Changing a minibinder against a spore coat protein U-like protein

The target is a spore coat protein U-like protein from Oxalobacteraceae: MIMRHLCKLFFILMLAASQQAQALTCTVSALPVAFSNYDPFSNTPSDISSTVTVTCNALVSVLVSYTVKLNAGMTGTISSRLMTSGSSQLAYQLYSNAGRTTVWGDGTAGSGIVSDGYLLNVVVPVVKNYSVYGRITAKQNVKAGSYLDTVTILLTY

The starting binder is: MKKKENRLLAYAYTRFYSEELGGYVDVVKVEEAEEDGKIVLYFYLENGKIVRQDEDEPPVWVQ

Folding the sequences together gives this model.
């Protein structure tokens, strides 16, 4: 008699929990790739890294997977990215690996993407950090000034 | 599938030329802001001057 009531209560609690389940929501953000001062007379590239962060929330999530793609930016292409200062251009690149051999792009033109995921999570937000590795090649003859590019991050999950 | 977008900013600078001083000055600080939905950079120079740059316009002296 007591066992039957406990089973019914457990079943009712599971049904009520399923009605309250929150859908998976992921977001993406990034810290700037701040090369800062570029010396065009230096014989070495300007290398720096930054962080792209994926955050996923749900009450329960199972078999989550996502991709993180970067577009070409405002002016250049994925294989030949440009920061700009008015009409002046400064070539740079973004990589997904510390060795700076895989361009972080959208999977086109030989570029890579970042793919990841997790099997199970309950309640606590999942936070994943990915290094983005930037390079400005040495000896670019550029006008004095400030150079900027804005790249779109696309999270698909 | 769901999709979310955001922005990744990349920036660099060289030394700025000051006609007032007749020479180059360095950047001591960069601040990011968002104004009217655009990313804006403020470059604080060692001579106390400030340069503003947004996504669409050439850099402009603010003071």
């Amino acid at each position: 008699m007591i066992m039957r009531h406990l089973c019914k209560l457990f079943f009712i609690l599971m049904l009520a929990a399923s009605q309250q389940a929150q859908a998976l929501t992921c977001t993406v953000s990034a810290l700037p790739v701040a090369f800062s001062n570029y010396d065009p007379f230096s014989n070495t590239p300007s290398d720096i890294s930054s962080t792209v962060t994926v955050t996923c929330n749900a009450l329960v999530s199972v078999l989550v997977s996502y991709t993180v793609k970067l577009n070409a930016g405002m002016t250049g292409t994925i294989s030949s990215r440009l920061m700009t200062s008015g009409s002046s251009q400064l070539a740079y690149q973004l990589y997904s690996n510390a060795g700076r051999t895989t361009v972080w792009g959208d999977g086109t033109a030989g570029s890579g993407i970042v793919s990841d995921g997790y099997l199970l999570n309950v309640v606590v937000p999942v936070v994943k950090n990915y290094s983005v590795y930037g390079r400005i090649t040495a000896k670019q003859n550029v006008k004095a000034g400030s150079y900027l590019d804005t790249v779109t991050i696309l999270l698909t999950y | 599938m769901k999709k979310k977008e955001n922005r990744l900013l990349a920036y660099a600078y060289t030394r700025f030329y000051s006609e007032e001083l007749g020479g180059y000055v360095d950047v001591v600080k960069v601040e990011e802001a968002e104004e009217d939905g655009k990313i804006v950079l403020y470059f604080y120079l060692e001579n106390g001057k400030i340069v503003r740059q947004d996504e669409d316009e050439p850099p402009v002296w603010v003071q």

All structures and binding effects here are model predictions, and experiments might show something different.

Is R15V, in the binder's first strand, a help, a hindrance or neither? Neither, the prediction says. Arginine only grazes target N37, A144 and G145, and valine still grazes the last two, so this side chain seems to contribute little. The starting design remains the current lead.

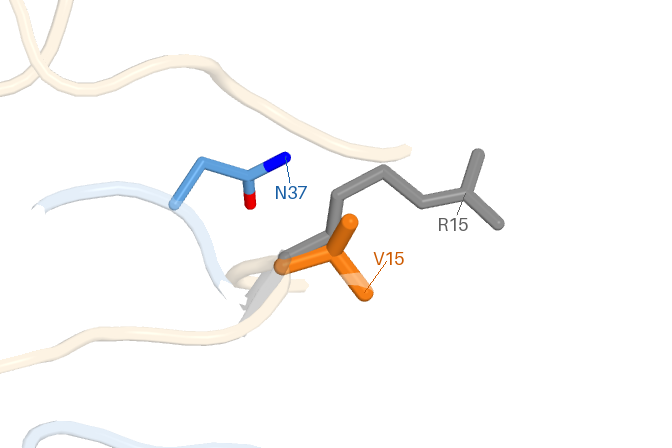
R15V near target N37, with the old side chain gray, the new one orange and the target's residues blue. These views use one predicted model apiece and draw its polar contacts as dashes; the text goes by what most predictions agree on, which may be fewer bonds.

In which direction does F16Y, one position along, push binding? Predicted binding stays about where it is. Phenylalanine rests against target G145 and S146, whereas tyrosine only brushes A144. Binder T14 picks up target Y147, which may offset the loss. The change is not kept.

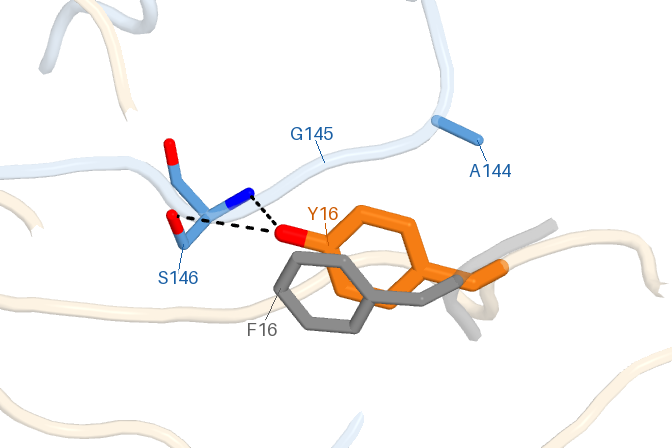
F16Y with target A144, G145 and S146.

Does A12E, also in the first strand, damage the interface? Yes, predicted binding suffers. Alanine sits against target M83. Glutamate reaches further, among target F35, Y38, L90 and I136, and hydrogen-bonds to the backbone of Y38, but binder Y13 loses its backbone bonds to target S36 and Y38. A charged group in such greasy surroundings is probably costly and may disturb the strand pairing.

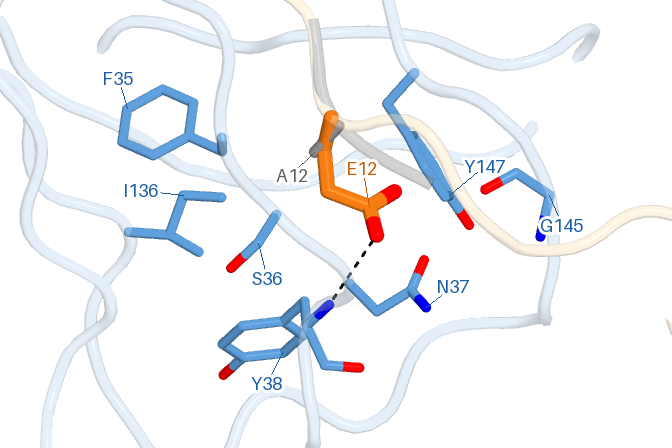
A12E with target F35, S36, Y38 and I136.

Is binding preserved with K4N, near the start of that strand? Yes, essentially preserved in the model. Lysine's hydrogen bond to the backbone of target C26 gives way to one from asparagine to the backbone of V28, while backbone pairing with target L155 holds. One polar side chain appears to stand in for the other, and the current lead keeps K4.

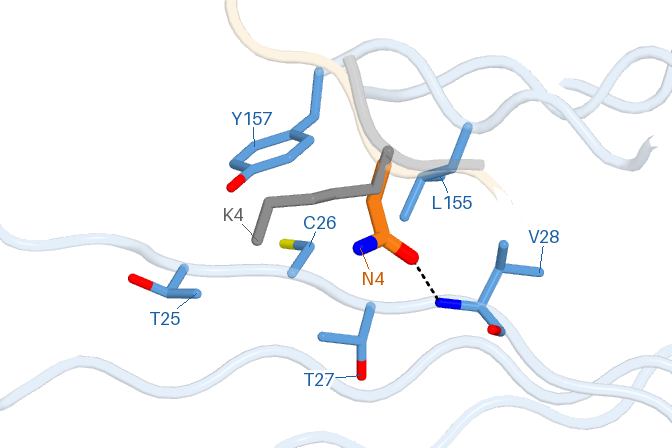
K4N with target C26, T27, V28 and L155.

Can Q53Y, in the binder's fifth strand, be regarded as beneficial? No, it is predicted to be detrimental. Glutamine hydrogen-bonds to target S146 and the backbone of T84. Tyrosine makes neither bond and lies against target L148, and the binder docks differently. The bulky ring may be unable to fill this polar role, though the shifted pose makes the cause hard to isolate.

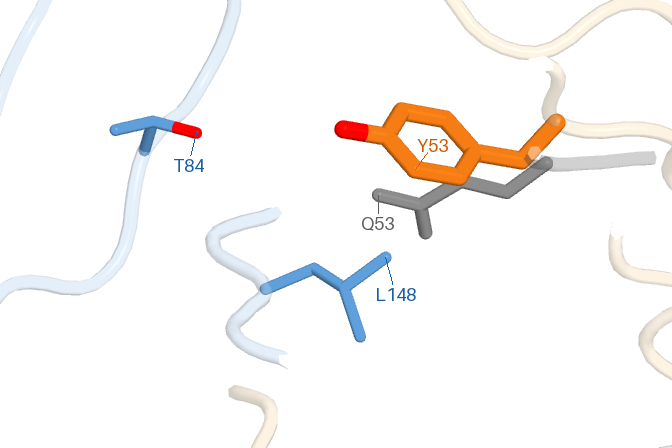
Q53Y with target T84 and L148, the old binder laid onto the new pose.

What is the verdict on Y11H, midway along the first strand? It is predicted neither to help nor to hinder. Histidine retains the backbone bonds to target V33 and F35 and the contact with A34, while trading target P32 for L148. In this design the smaller ring seems an even exchange, and it is not carried forward.

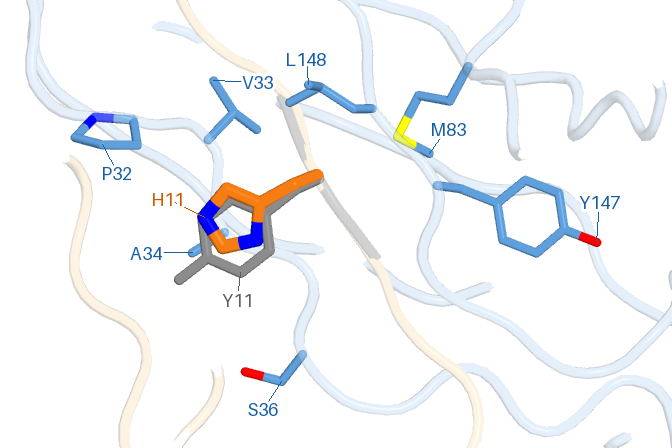
Y11H with target P32, V33, A34 and L148.

Which way does the neighbouring A10L move binding? Upward, by prediction. Alanine's packing is limited to target Y92, whereas leucine also reaches V33, L94, D149 and V151 and keeps the backbone bond to D149. It probably fills a largely hydrophobic space that alanine leaves open. This variant becomes the current lead.

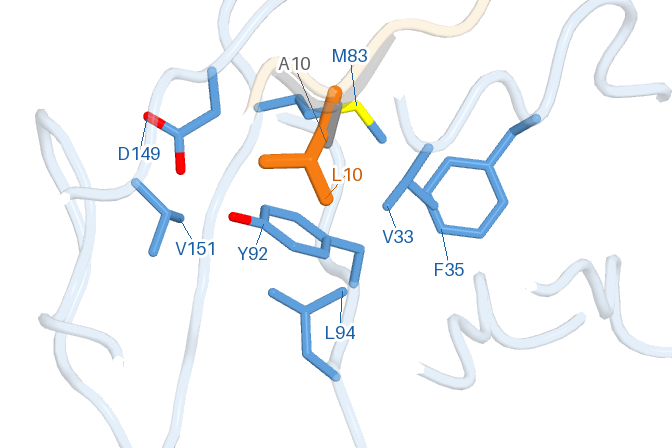
A10L with target V33, Y92, L94 and V151.

Does P58L, in a loop near the binder's end, harm the interface? Yes, binding is expected to suffer. Leucine lies against target G86 just as proline does, but binder Q53 loses its bond to the backbone of target T84, and binder P59 leaves target S85. The loop may settle less well with leucine, and the change is dropped.

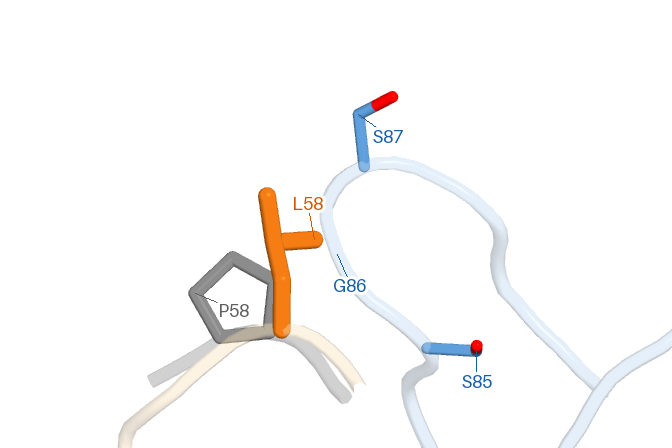
P58L with target S85, G86 and S87.

Does binding survive T14V, back in the first strand? It is reduced in the model. Valine touches more of the target, including P40, V142 and Y147, but lacks the hydroxyl with which threonine bonds to the backbone of target G145. The two side chains are similar in size, so that hydrogen bond plausibly matters more than the added packing.

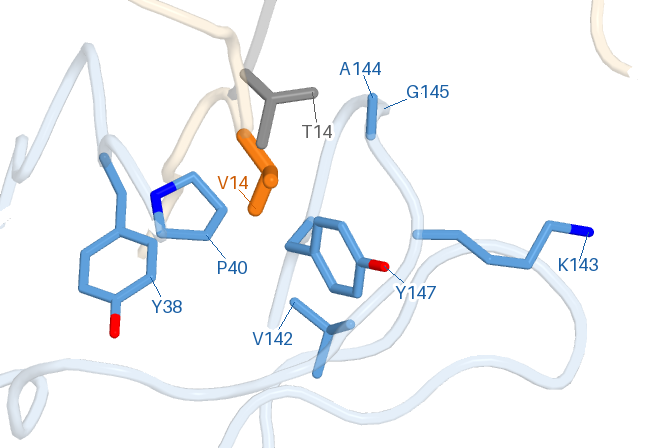
T14V with target P40, V142, G145 and Y147.

Is F43H, in the fourth strand, good for engaging the target? No, the computed effect is harmful. Phenylalanine leans on target S146, while histidine instead meets A144 and hydrogen-bonds to its backbone. Binder L9 also loses target P32 and L148. The new polar contact apparently does not make up for the packing given up.

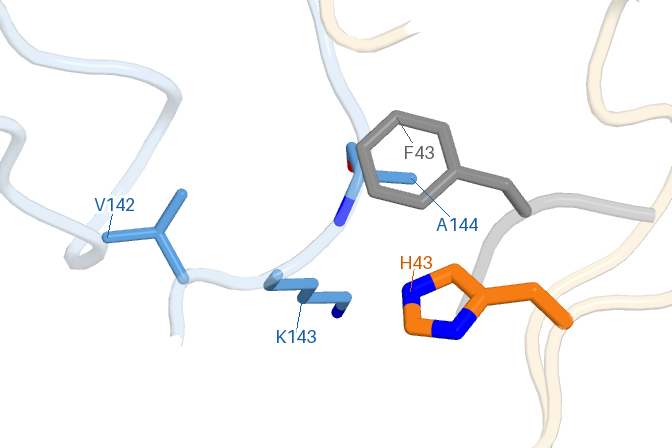
F43H with target V142, K143 and A144, the old binder laid onto the new pose.

Does E32M, in the third strand, help, hinder or do neither? It hinders predicted binding. Methionine settles against target P32, which glutamate hardly reaches, but binder Q53, E55 and P58 lose contacts with target T84, T150 and G86, respectively. The local gain may come at the expense of the fit elsewhere, so the current lead still carries only A10L.

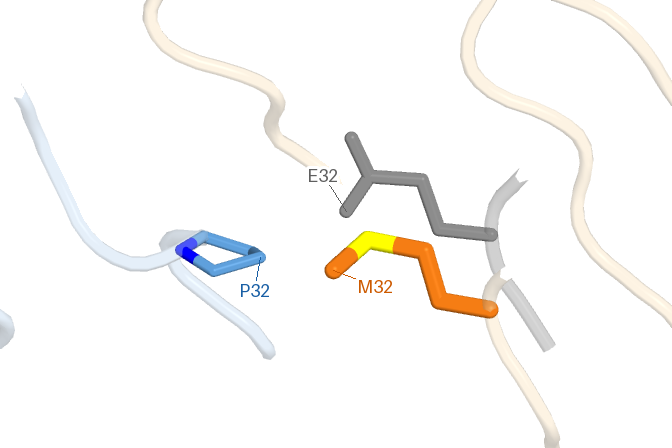
E32M with target P32.

Where does N6L, in the first strand, take binding? Upward, according to the model. Leucine gives up asparagine's hydrogen bond to the backbone of target V28, but packs against V28, S29, A30 and I153, with backbone pairing to I153 intact. This mostly nonpolar patch seems to suit a hydrophobic side chain better than an amide. N6L joins A10L in the current lead.

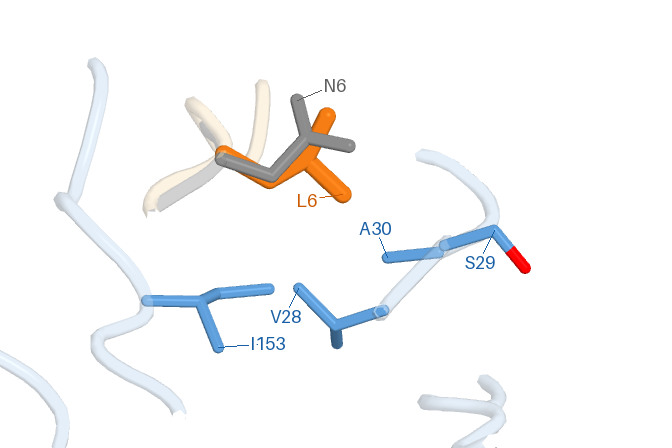
N6L with target V28, S29, A30 and I153.

Is Y11I damaging to the interface? Yes, predicted binding suffers greatly. In the current lead, Y11 has a backbone bond to target S36 as well as to V33 and F35. Isoleucine still touches target A34 and adds L148, but the S36 bond goes, and binder T14 loses target P40. Tyrosine may help hold this stretch of strand in place.

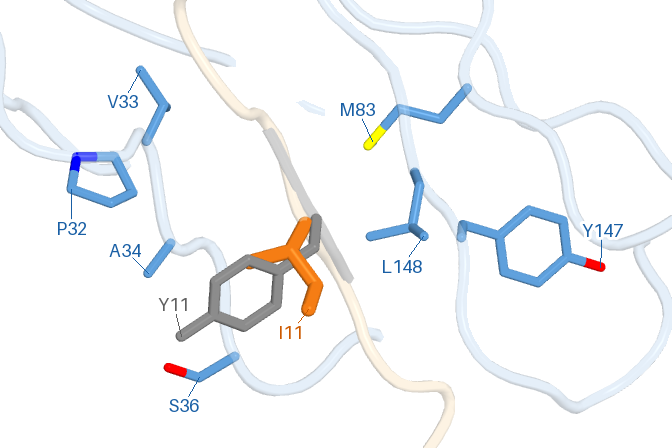
Y11I with target V33, A34, S36 and L148.

Is binding maintained with L6V? Yes, it is essentially unchanged in the prediction. Valine keeps target V28 and I153 while letting go of S29 and A30, which suggests that the first pair supplies the useful hydrophobic contact. The current lead retains leucine.

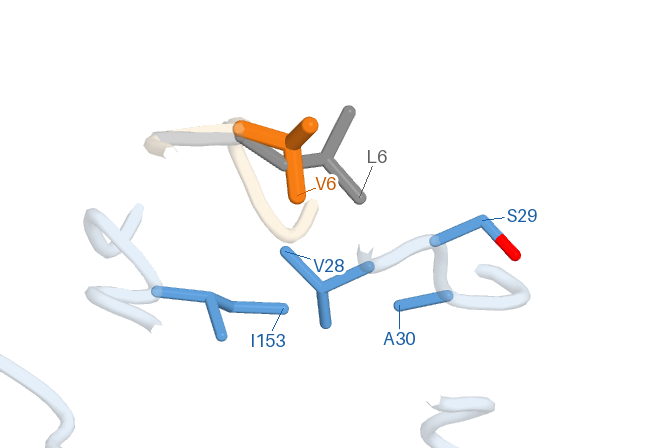
L6V with target V28, S29, A30 and I153.

Can Y11H be called beneficial now that A10L and N6L are present? No, it is predicted to be strongly detrimental. As with isoleucine, the backbone bond to target S36 disappears and binder T14 parts from target P40. The starting design has no such bond at position 11 to lose, which may be why histidine is tolerated there. A neutral change need not stay neutral once its surroundings change.

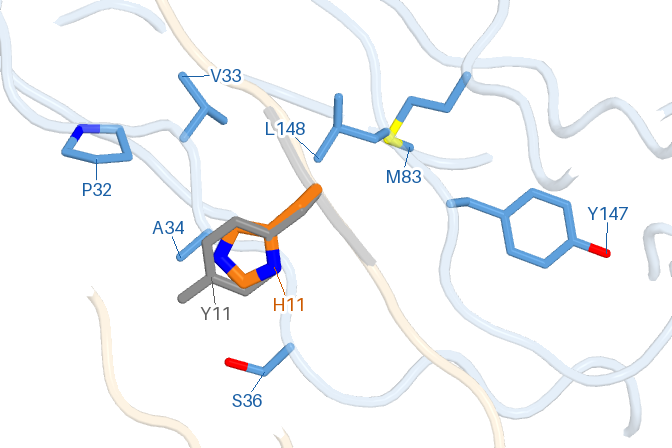
Y11H with target V33, A34 and S36.

How does P58E count: a help, a hindrance or neither? A help, the model says. Proline in the current lead only skims target G86, and so does glutamate. Elsewhere, binder R7, Y11 and R15 gain contacts with target T150, L148 and G145, while binder L9, L10 and Y13 lose some. A charged residue may suit this loop better than the leucine tried earlier, but the contacts do not explain the gain. The change is kept.

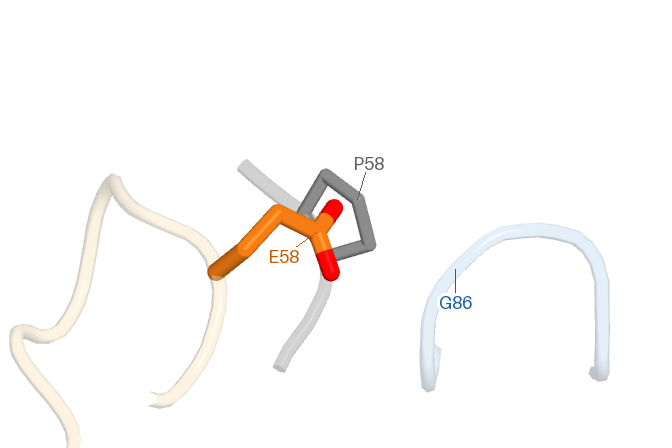
P58E with target G86.

The best design combines N6L, A10L and P58E. It is predicted to bind far better than the start, with a confidently modelled interface: MKKKELRLLLYAYTRFYSEELGGYVDVVKVEEAEEDGKIVLYFYLENGKIVRQDEDEEPVWVQ

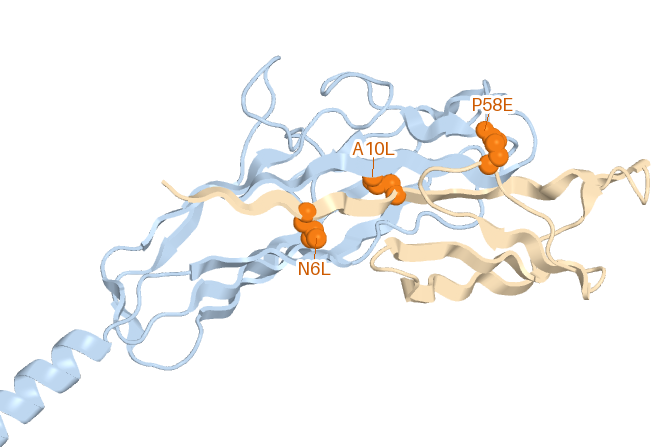
The whole final complex, with the target pale blue, the binder pale orange and the side chains that differ from the start as orange spheres.

What does this target want from a binder? The predictions favor a long first strand that pairs its backbone with target residues from G145 to Y157 on one side and from V33 to Y38 on the other. Along it, they favor leucine or valine at binder position 6, against target V28 and I153, and leucine at 10, against target V33, Y92, L94 and V151. They also favor keeping tyrosine at 11, especially alongside those leucines, alanine at 12 and the hydrogen-bonding threonine at 14. Beyond that strand, they prefer F43 and Q53 beside target S146, and glutamate at 32 and 58.

Binder positions 4, 15 and 16 tolerate the substitutions tried. The predictions argue against a charge in the hydrophobic space around position 12, a bulky ring at 53, histidine at 43, methionine at 32 and leucine at 58. Extra contacts alone are a poor guide, since several changes add them while predicted binding falls.